# Side-chain swaps in a nanobody against a DUF6504 domain-containing protein

## The starting design

The starting design is a 120-residue nanobody (VHH) directed at a DUF6504 domain-containing protein from a Microbacteriaceae bacterium. All structures and outcomes described here come from computer prediction, and none is measured. Residues are numbered sequentially along each chain, not by an antibody scheme.

Target sequence, possibly one domain of the protein: MGRIDEAVAVLVDHEGAPTLFRWREKDYQVSSRPVRWFARAEWWAGERAHRGIGSGVLEVEMWRFLATADGSKTSFELLHNSAANSWKLLRRFE

Starting nanobody: QVQLVETGGGLVQAGGSLRLSCAASGNTFSIDLVGWFRQAPGKQRELVAAILGRGTAQYADSVKGRFTISRDNTKGSVYLQMNSLKPEDTAVYYCAAASGGIGRGRAAYWGRGTQVTVSS

Predicted structure:
């Protein structure tokens, strides 16, 4: 299962959950209830060095959901950097 | 840097129509997601509609069937066609854009807004 690390544009609802995103020129519509969890920031140690304000835990917000493009349904994992409001696609499951 | 300019607002009677335009200028290559938001006095800014680069759109429930968002990628413009307008649609309408996240009142770029007033 290969790792992806590509920036994506994401629309979120009132609760911050993804509803639409775009990756590699395809528009994906979220088709399941997204699940959120927090992961430890060791995978992103370089960003932690640049964001070392405060003493709190450096956790990144993770999301998993099914999304549909061109009639095909695929499971995705996205990372959300809340401070920068930026999103990355980390994994695709077929 | 991206600049967004909204046009097309104004006063219209209930049941009428308006078409809003959002023109983007500057470094627009990174703009994959554009949205229209609105804010009535004393209320929070809320999403009205959003569109991705291939034209996939999402709408707030309150405007579904009445409003249509579209984009012209050649011109870098996004439009909001507003039909069957109601007094509760009265608000300042803002264009917003990002290469990252949009929603919960956040976007990388915002226009200055255009007033829409729907009279009964």
């Amino acid at each position: 299962m290969g790792r992806i690390d590509e920036a994506v544009a994401v629309l979120v609802d009132h609760e911050g959950a993804p509803t639409l995103f775009r990756w590699r020129e395809k528009d994906y519509q979220v088709s399941s209830r997204p699940v959120r969890w927090f992961a430890r920031a060791e995978w992103w140690a370089g960003e932690r060095a640049h964001r070392g304000i405060g003493s709190g835990v450096l956790e990144v917000e993770m999301w998993r959901f099914l999304a549909t493009a061109d009639g095909s349904k695929t499971s995705f994992e996205l990372l959300h950097n809340s401070a920068a409001n930026s999103w990355k696609l980390l994994r695709r499951f077929e | 840097q991206v600049q967004l300019v909204e046009t097309g607002g104004g006063l219209v009677q209930a049941g009428g129509s308006l078409r809003l335009s959002c023109a983007a200028s500057g470094n627009t290559f990174s703009i994959d997601l554009v949205g229209w938001f609105r804010q009535a006095p004393g209320k929070q800014r809320e999403l009205v509609a959003a569109i991705l680069g291939r034209g996939t759109a999402q709408y707030a429930d309150s405007v579904k069937g009445r409003f249509t968002i579209s984009r012209d990628n050649t011109k870098g413009s996004v439009y909001l066609q507003m039909n069957s307008l109601k007094p509760e649609d009265t608000a300042v309408y803002y264009c917003a854009a990002a290469s990252g996240g949009i929603g919960r009142g956040r976007a990388a770029y915002w226009g200055r807004g255009t007033q829409v007033t729907v009279s009964s």

The nanobody sits across several target strands and their neighboring loops. Binder residues L33 (CDR1), L47 (framework), A50 and Q58 (CDR2) and I102 (CDR3) gather around target L11. CDR2 also covers target L20, F21 and R22 and hydrogen bonds to target D27, while D32 in CDR1 forms a salt bridge with R22. CDR3 pairs its backbone with that of target V10, V12 and N85, and its R104 and R106 reach into target loops.

Each mutant is made from the running best and compared with it. Swaps carry forward only when the mutant becomes the new running best.

## D32T

D32T leaves computed binding about the same. Binder D32 forms a salt bridge with target R22, whereas the neutral threonine simply rests against R22 and A9. The backbone hydrogen bonds from binder R54 and G55 to target D27 also disappear. The salt bridge seems dispensable, or else the new packing makes up for it.

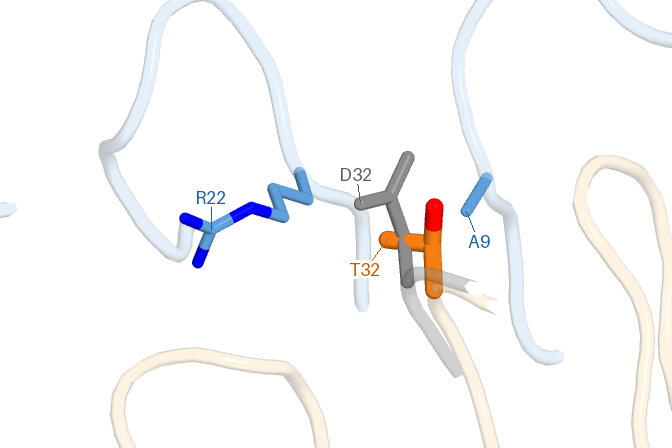
D32T beside target A9 and R22, with the old side chain in gray, the new one in orange and target residues in blue. Dashes in these pictures mark polar contacts in a single prediction; the text follows the consensus of the predictions, so the two can differ.

## L52Y and R54Y

With L52Y and R54Y together, computed binding drops sharply. Binder L52 lies against target L20, F21, R22 and D27, and R54 touches E25 and D27. The mutant cannot be placed reliably on the target. Two aromatic rings may be more than this part of CDR2 can accommodate, though either could be responsible.

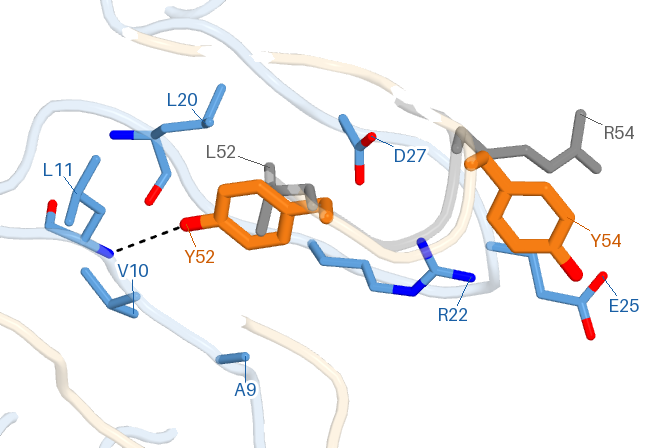
L52Y and R54Y, with target residues including L20, R22, E25 and D27.

## R54G and R104P

Combining R54G with R104P raises computed binding, and this mutant becomes the running best. Binder R54 holds its positive charge close to that of target R22. Glycine removes this likely repulsion and keeps the backbone hydrogen bond to D27, at the cost of the contacts with E25.

In CDR3, R104 lies along target H14, E15 and G16 and hydrogen bonds to the H14 backbone, while proline only grazes V12, D13 and H14. Binder G101 also loses its backbone pairing with target N85, and L52 its contact with R22. Charge relief is a plausible source of the gain, but this pair alone cannot establish it.

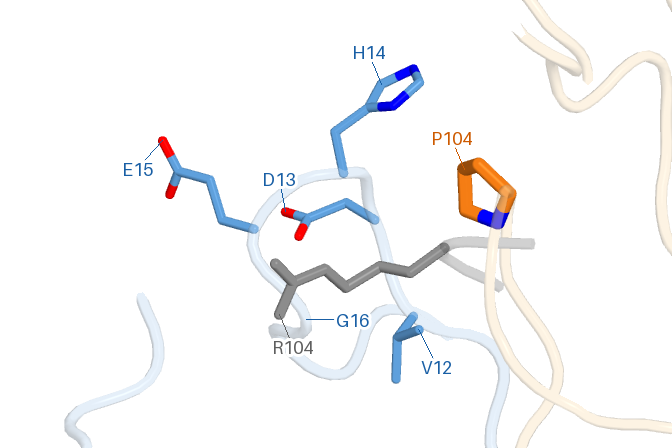
R104P beside the target stretch from V12 to G16.

## G103K

Computed binding goes down with G103K. Binder G103 makes only faint contact with target V12, and lysine adds packing there, so the contacts do not explain the decline. The CDR3 loop may depend on the backbone freedom of glycine.

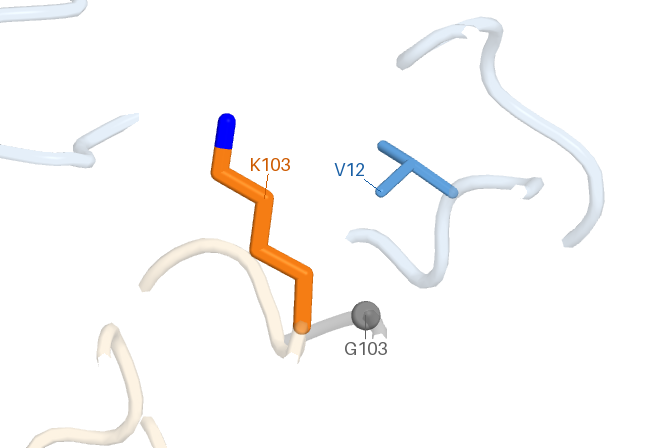
G103K next to target V12.

## L33F, T56N and R106G

The triple swap L33F, T56N and R106G brings a large fall in computed binding. In the running best, binder L33 sits against target A9, V10 and L11, T56 hydrogen bonds to D27, and R106 just brushes N85. No dependable pose emerges for the mutant. Phenylalanine could crowd the space that leucine fills, but the three effects cannot be separated.

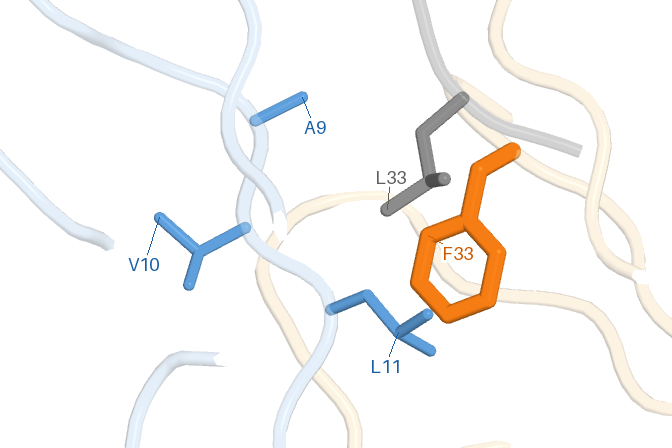
L33F with target A9, V10 and L11.

## G100I and G101W

G100I and G101W together send computed binding steeply down. The two binder glycines supply backbone hydrogen bonds, G100 to target V10 and G101 to target N85. Both bonds go: isoleucine finds no stable contact, and tryptophan leans on target V12 and W87. The new hydrophobic contact apparently cannot replace the close backbone approach that glycines allow.

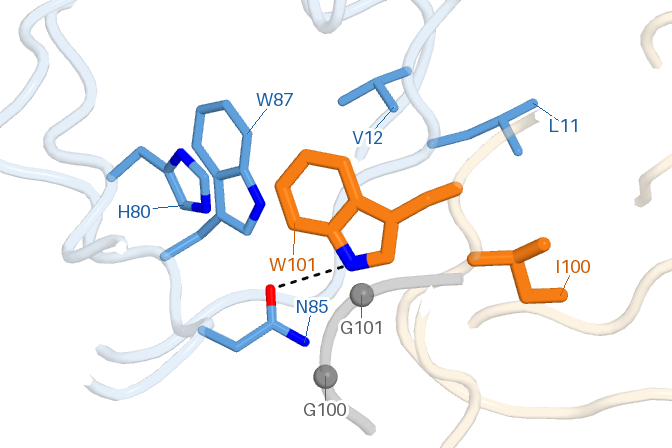
G101W and G100I, with the old binder overlaid on the new pose, near target L11, V12, N85 and W87.

## L33V, G54T and Q58L

Computed binding is much lower for the mutant carrying L33V, G54T and Q58L, and its placement is uncertain. Valine shortens the binder side chain that meets target A9, V10 and L11. Threonine adds a branch where G54 bonds to target D27. Binder Q58 touches target L11 and L20 and hydrogen bonds to T19, which a leucine side chain cannot do. Any of these changes could contribute.

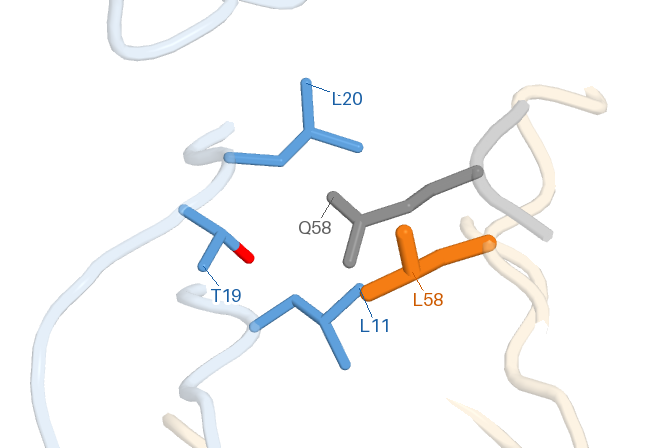
Q58L with target L11, T19 and L20.

## L52A and R106N

Pairing L52A with R106N makes little difference to computed binding. Alanine at binder position 52 keeps contact with target L20 and D27 but no longer reaches F21. Binder L33 and T56 now touch L20, and Q58 gains a hydrogen bond to the target T19 backbone. Asparagine at 106 hydrogen bonds to target N85, which the arginine scarcely meets. These gains may offset the smaller side chain at 52.

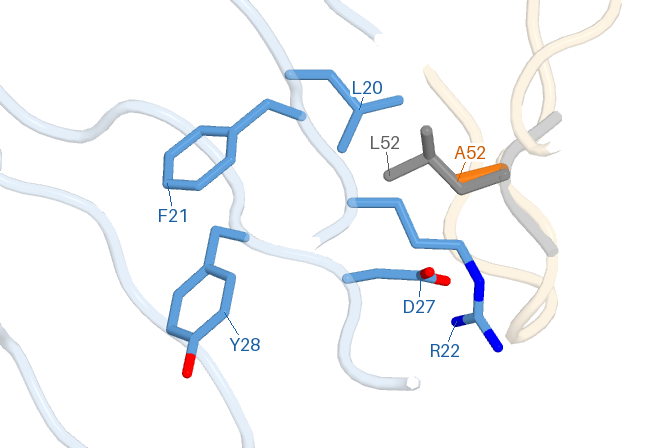
L52A with target residues including L20, F21 and D27.

## A107Y

A107Y alone cuts computed binding severely. Binder A107 sits at the fringe of target N85, whereas tyrosine makes no lasting contact and the nanobody shifts. Binder L33 loses target V10, L47 loses L11 and Q58 loses L20. New contacts form, including L52 with target L11, but seem a poor exchange. A large ring here probably disturbs the seating of CDR3.

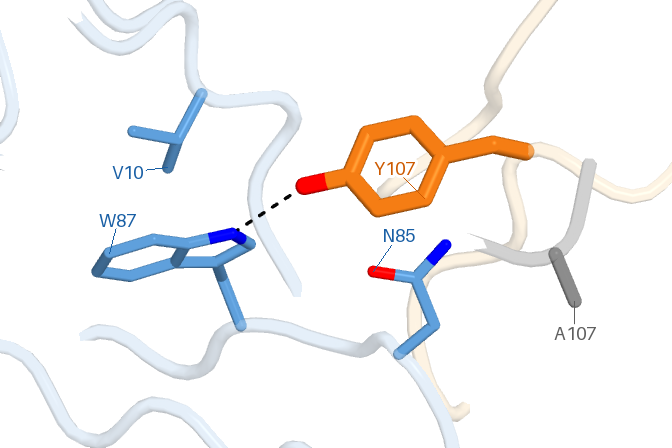
A107Y, with the old binder overlaid on the new pose, near target V10, N85 and W87.

## S99N and R106N

Computed binding holds roughly steady with S99N and R106N. Binder S99 only skims target V8 and A9, while N99 pairs its backbone with that of A9, and binder D32 picks up contact with A9 too. N106 again hydrogen bonds to target N85. The extra bonds bring no clear benefit, perhaps because water serves these groups equally well.

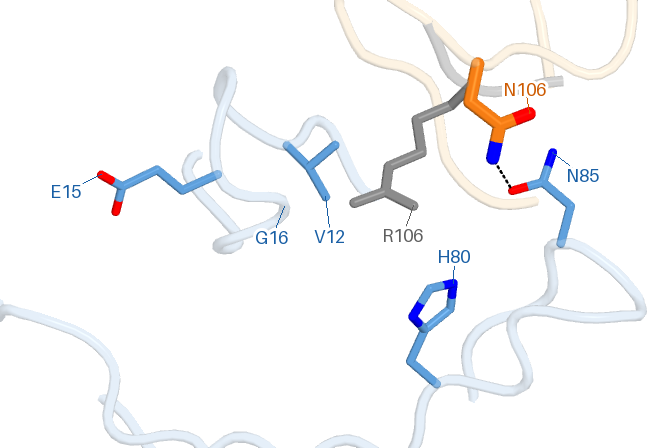
R106N with target N85 and nearby V12, E15, G16 and H80.

## G54N, Q58N and I102Y

The combination of G54N, Q58N and I102Y lowers computed binding greatly, leaving no trustworthy pose. It adds a side chain at binder position 54, beside target D27, and shortens the amide that reaches target T19 from position 58. It also puts a ring at 102, where isoleucine touches target L11 and pairs its backbone with V10 and V12. With three anchoring points changed, no single cause can be assigned.

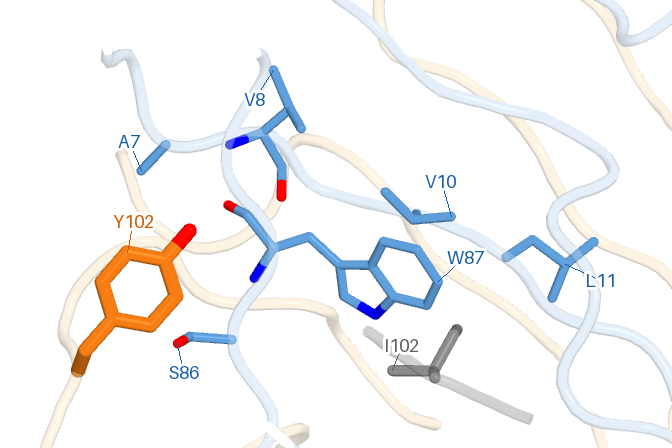
I102Y, with the mutant overlaid on the earlier design's pose, near target residues including V10, L11 and W87.

## L52V

L52V reduces computed binding. Valine keeps the binder leucine's contacts with target L20, F21 and D27 and adds R22. Binder T56 gains target L20 and Q29, and Q58 bonds to the T19 backbone, although D32 loses its packing against R22. The contacts offer no clear explanation. Since the mutant with alanine here holds steady, smaller size alone is an unlikely cause, and valine's branching near the backbone may matter.

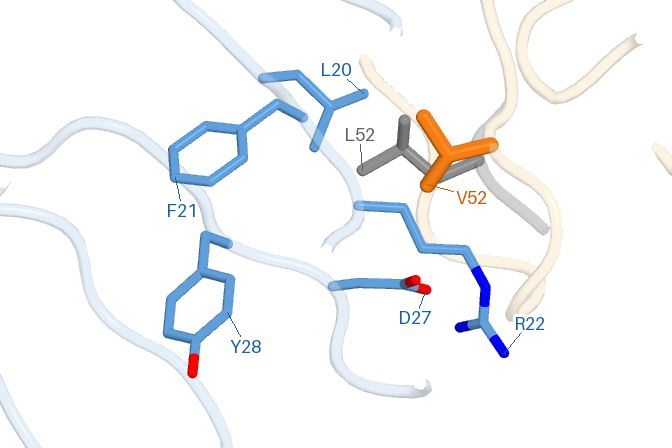
L52V with target L20, F21, R22, D27 and Y28.

## G100K

With G100K, computed binding declines. Lysine touches target A7, but the backbone pairing of binder position 100 with target V10 is gone. Isoleucine loses the same bond, which suggests that a bulky side chain here keeps the two backbones apart.

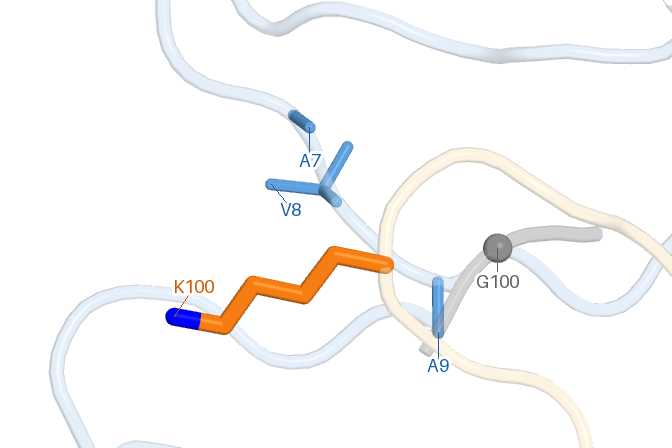
G100K, with the old binder overlaid on the new pose, near target A7, V8 and A9.

## P104R

Computed binding goes up with P104R, making this mutant the running best. In place of proline's glancing contacts, the restored arginine lies along target H14, E15 and G16 and hydrogen bonds to the H14 backbone. Binder G101 regains its backbone pairing with target N85 and R106 bonds to the A83 backbone, though L33 loses A9. Arginine's reach and positive charge probably suit this acidic loop.

The design now differs from the start only by R54G, so the earlier gain can be credited to that swap, achieved despite the proline.

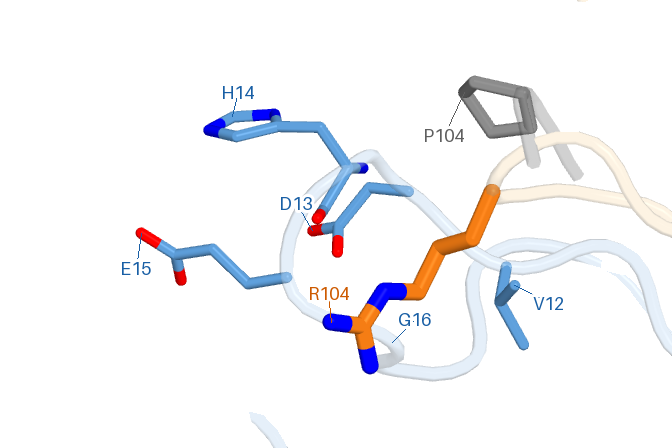
P104R beside target V12, D13, H14, E15 and G16.

## L33K and I102R

L33K with I102R causes a steep drop in computed binding. Binder L33 and I102 both press on target L11, and once both are charged, the prediction cannot settle on a pose. Burying charges against this nonpolar patch is probably costly, although neither swap is tested alone.

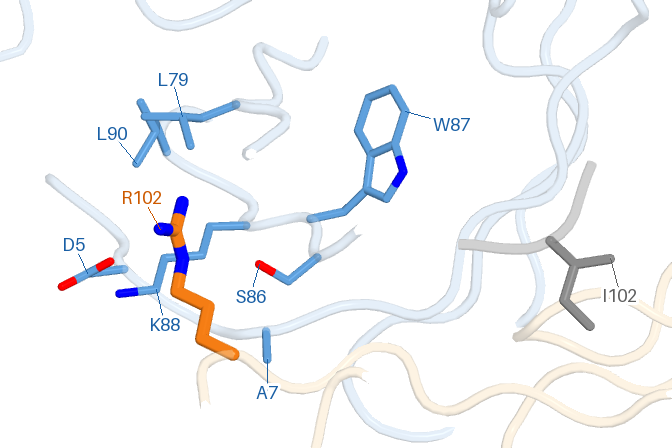
I102R, with the mutant overlaid on the earlier design's pose, near target residues including D5, A7, W87 and K88.

## G54D

Computed binding falls a long way with G54D, and no reliable pose remains. The backbone of binder G54 hydrogen bonds to target D27, so aspartate would bring a negative charge close to another. Arginine here faces the like charge of target R22. Glycine may be favored because it avoids both conflicts and leaves the turn flexible.

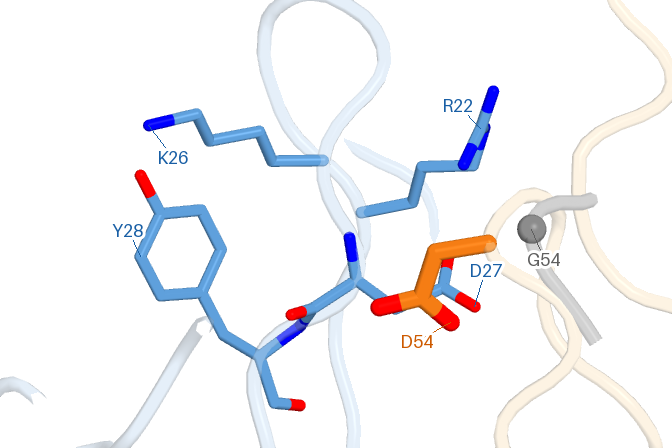
G54D, with the mutant overlaid on the earlier design's pose, near target R22, K26, D27 and Y28.

## G53L, T56V and I102L

Together, G53L, T56V and I102L increase computed binding, and all three enter the running best. Binder G53 hardly reaches target R22 and D27, whereas leucine packs against R22. Valine at 56 gives up threonine's side-chain hydrogen bond to D27 but keeps the backbone bond and the packing. Leucine at 102 preserves the backbone pairing with target V10 and V12 and the contact with L11, and binder L33 regains target A9. Added nonpolar contact over intact backbone bonds may explain the gain, but no swap can be credited individually.

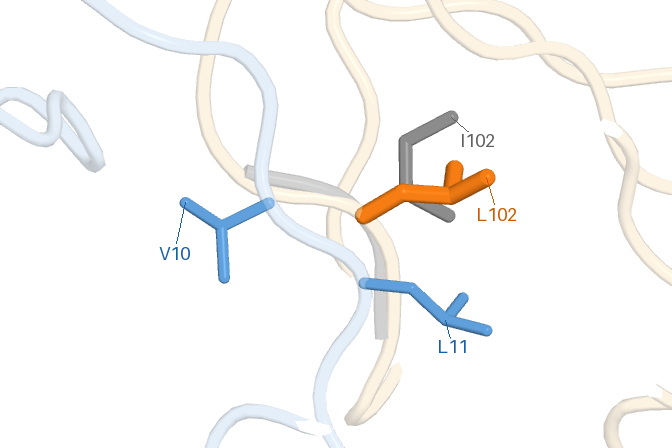
I102L with target V10 and L11.

## The final design

The overall best carries G53L, R54G, T56V and I102L. Its computed binding is far above that of the start, and its interface is predicted with confidence.

Final nanobody: QVQLVETGGGLVQAGGSLRLSCAASGNTFSIDLVGWFRQAPGKQRELVAAILLGGVAQYADSVKGRFTISRDNTKGSVYLQMNSLKPEDTAVYYCAAASGGLGRGRAAYWGRGTQVTVSS

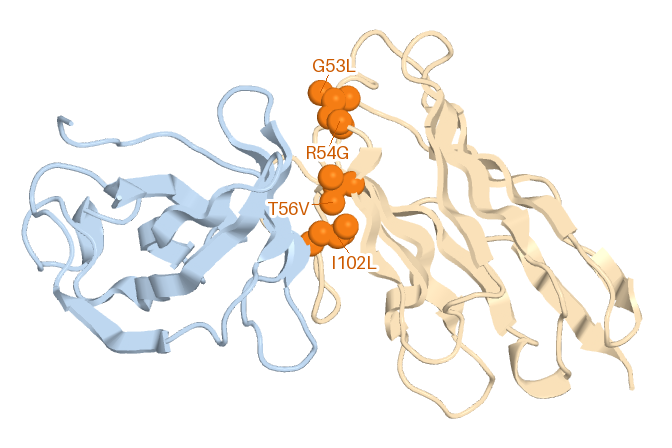
The whole final complex, with the target in pale blue, the binder in pale orange and side chains that differ from the start as orange spheres.

## What this target wants from a binder

The predictions favor a nonpolar cluster around target L11, built from binder L33, L47, A50 and L102, with Q58 alongside bonding to target T19. In CDR3, they favor backbone pairing with target V10, V12 and N85, with glycine retained at 100, 101 and 103. Arginine at 104 suits the target loop from H14 to G16, and alanine is preferred to tyrosine at 107.

In CDR2, the favored arrangement has leucine at 52 over target L20 and F21, glycine at 54, and backbone hydrogen bonds from 54, 55 and 56 to target D27. Leucine at 53 and valine at 56 are supported only as a set with L102. Binder positions 32, 99 and 106 appear more tolerant, at least of small polar residues.

The predictions argue against either charge at 54, valine at 52, bulky replacements for the CDR3 glycines and charges in the cluster around target L11. Extra side-chain contact is a poor trade when it costs the backbone pairing of CDR3.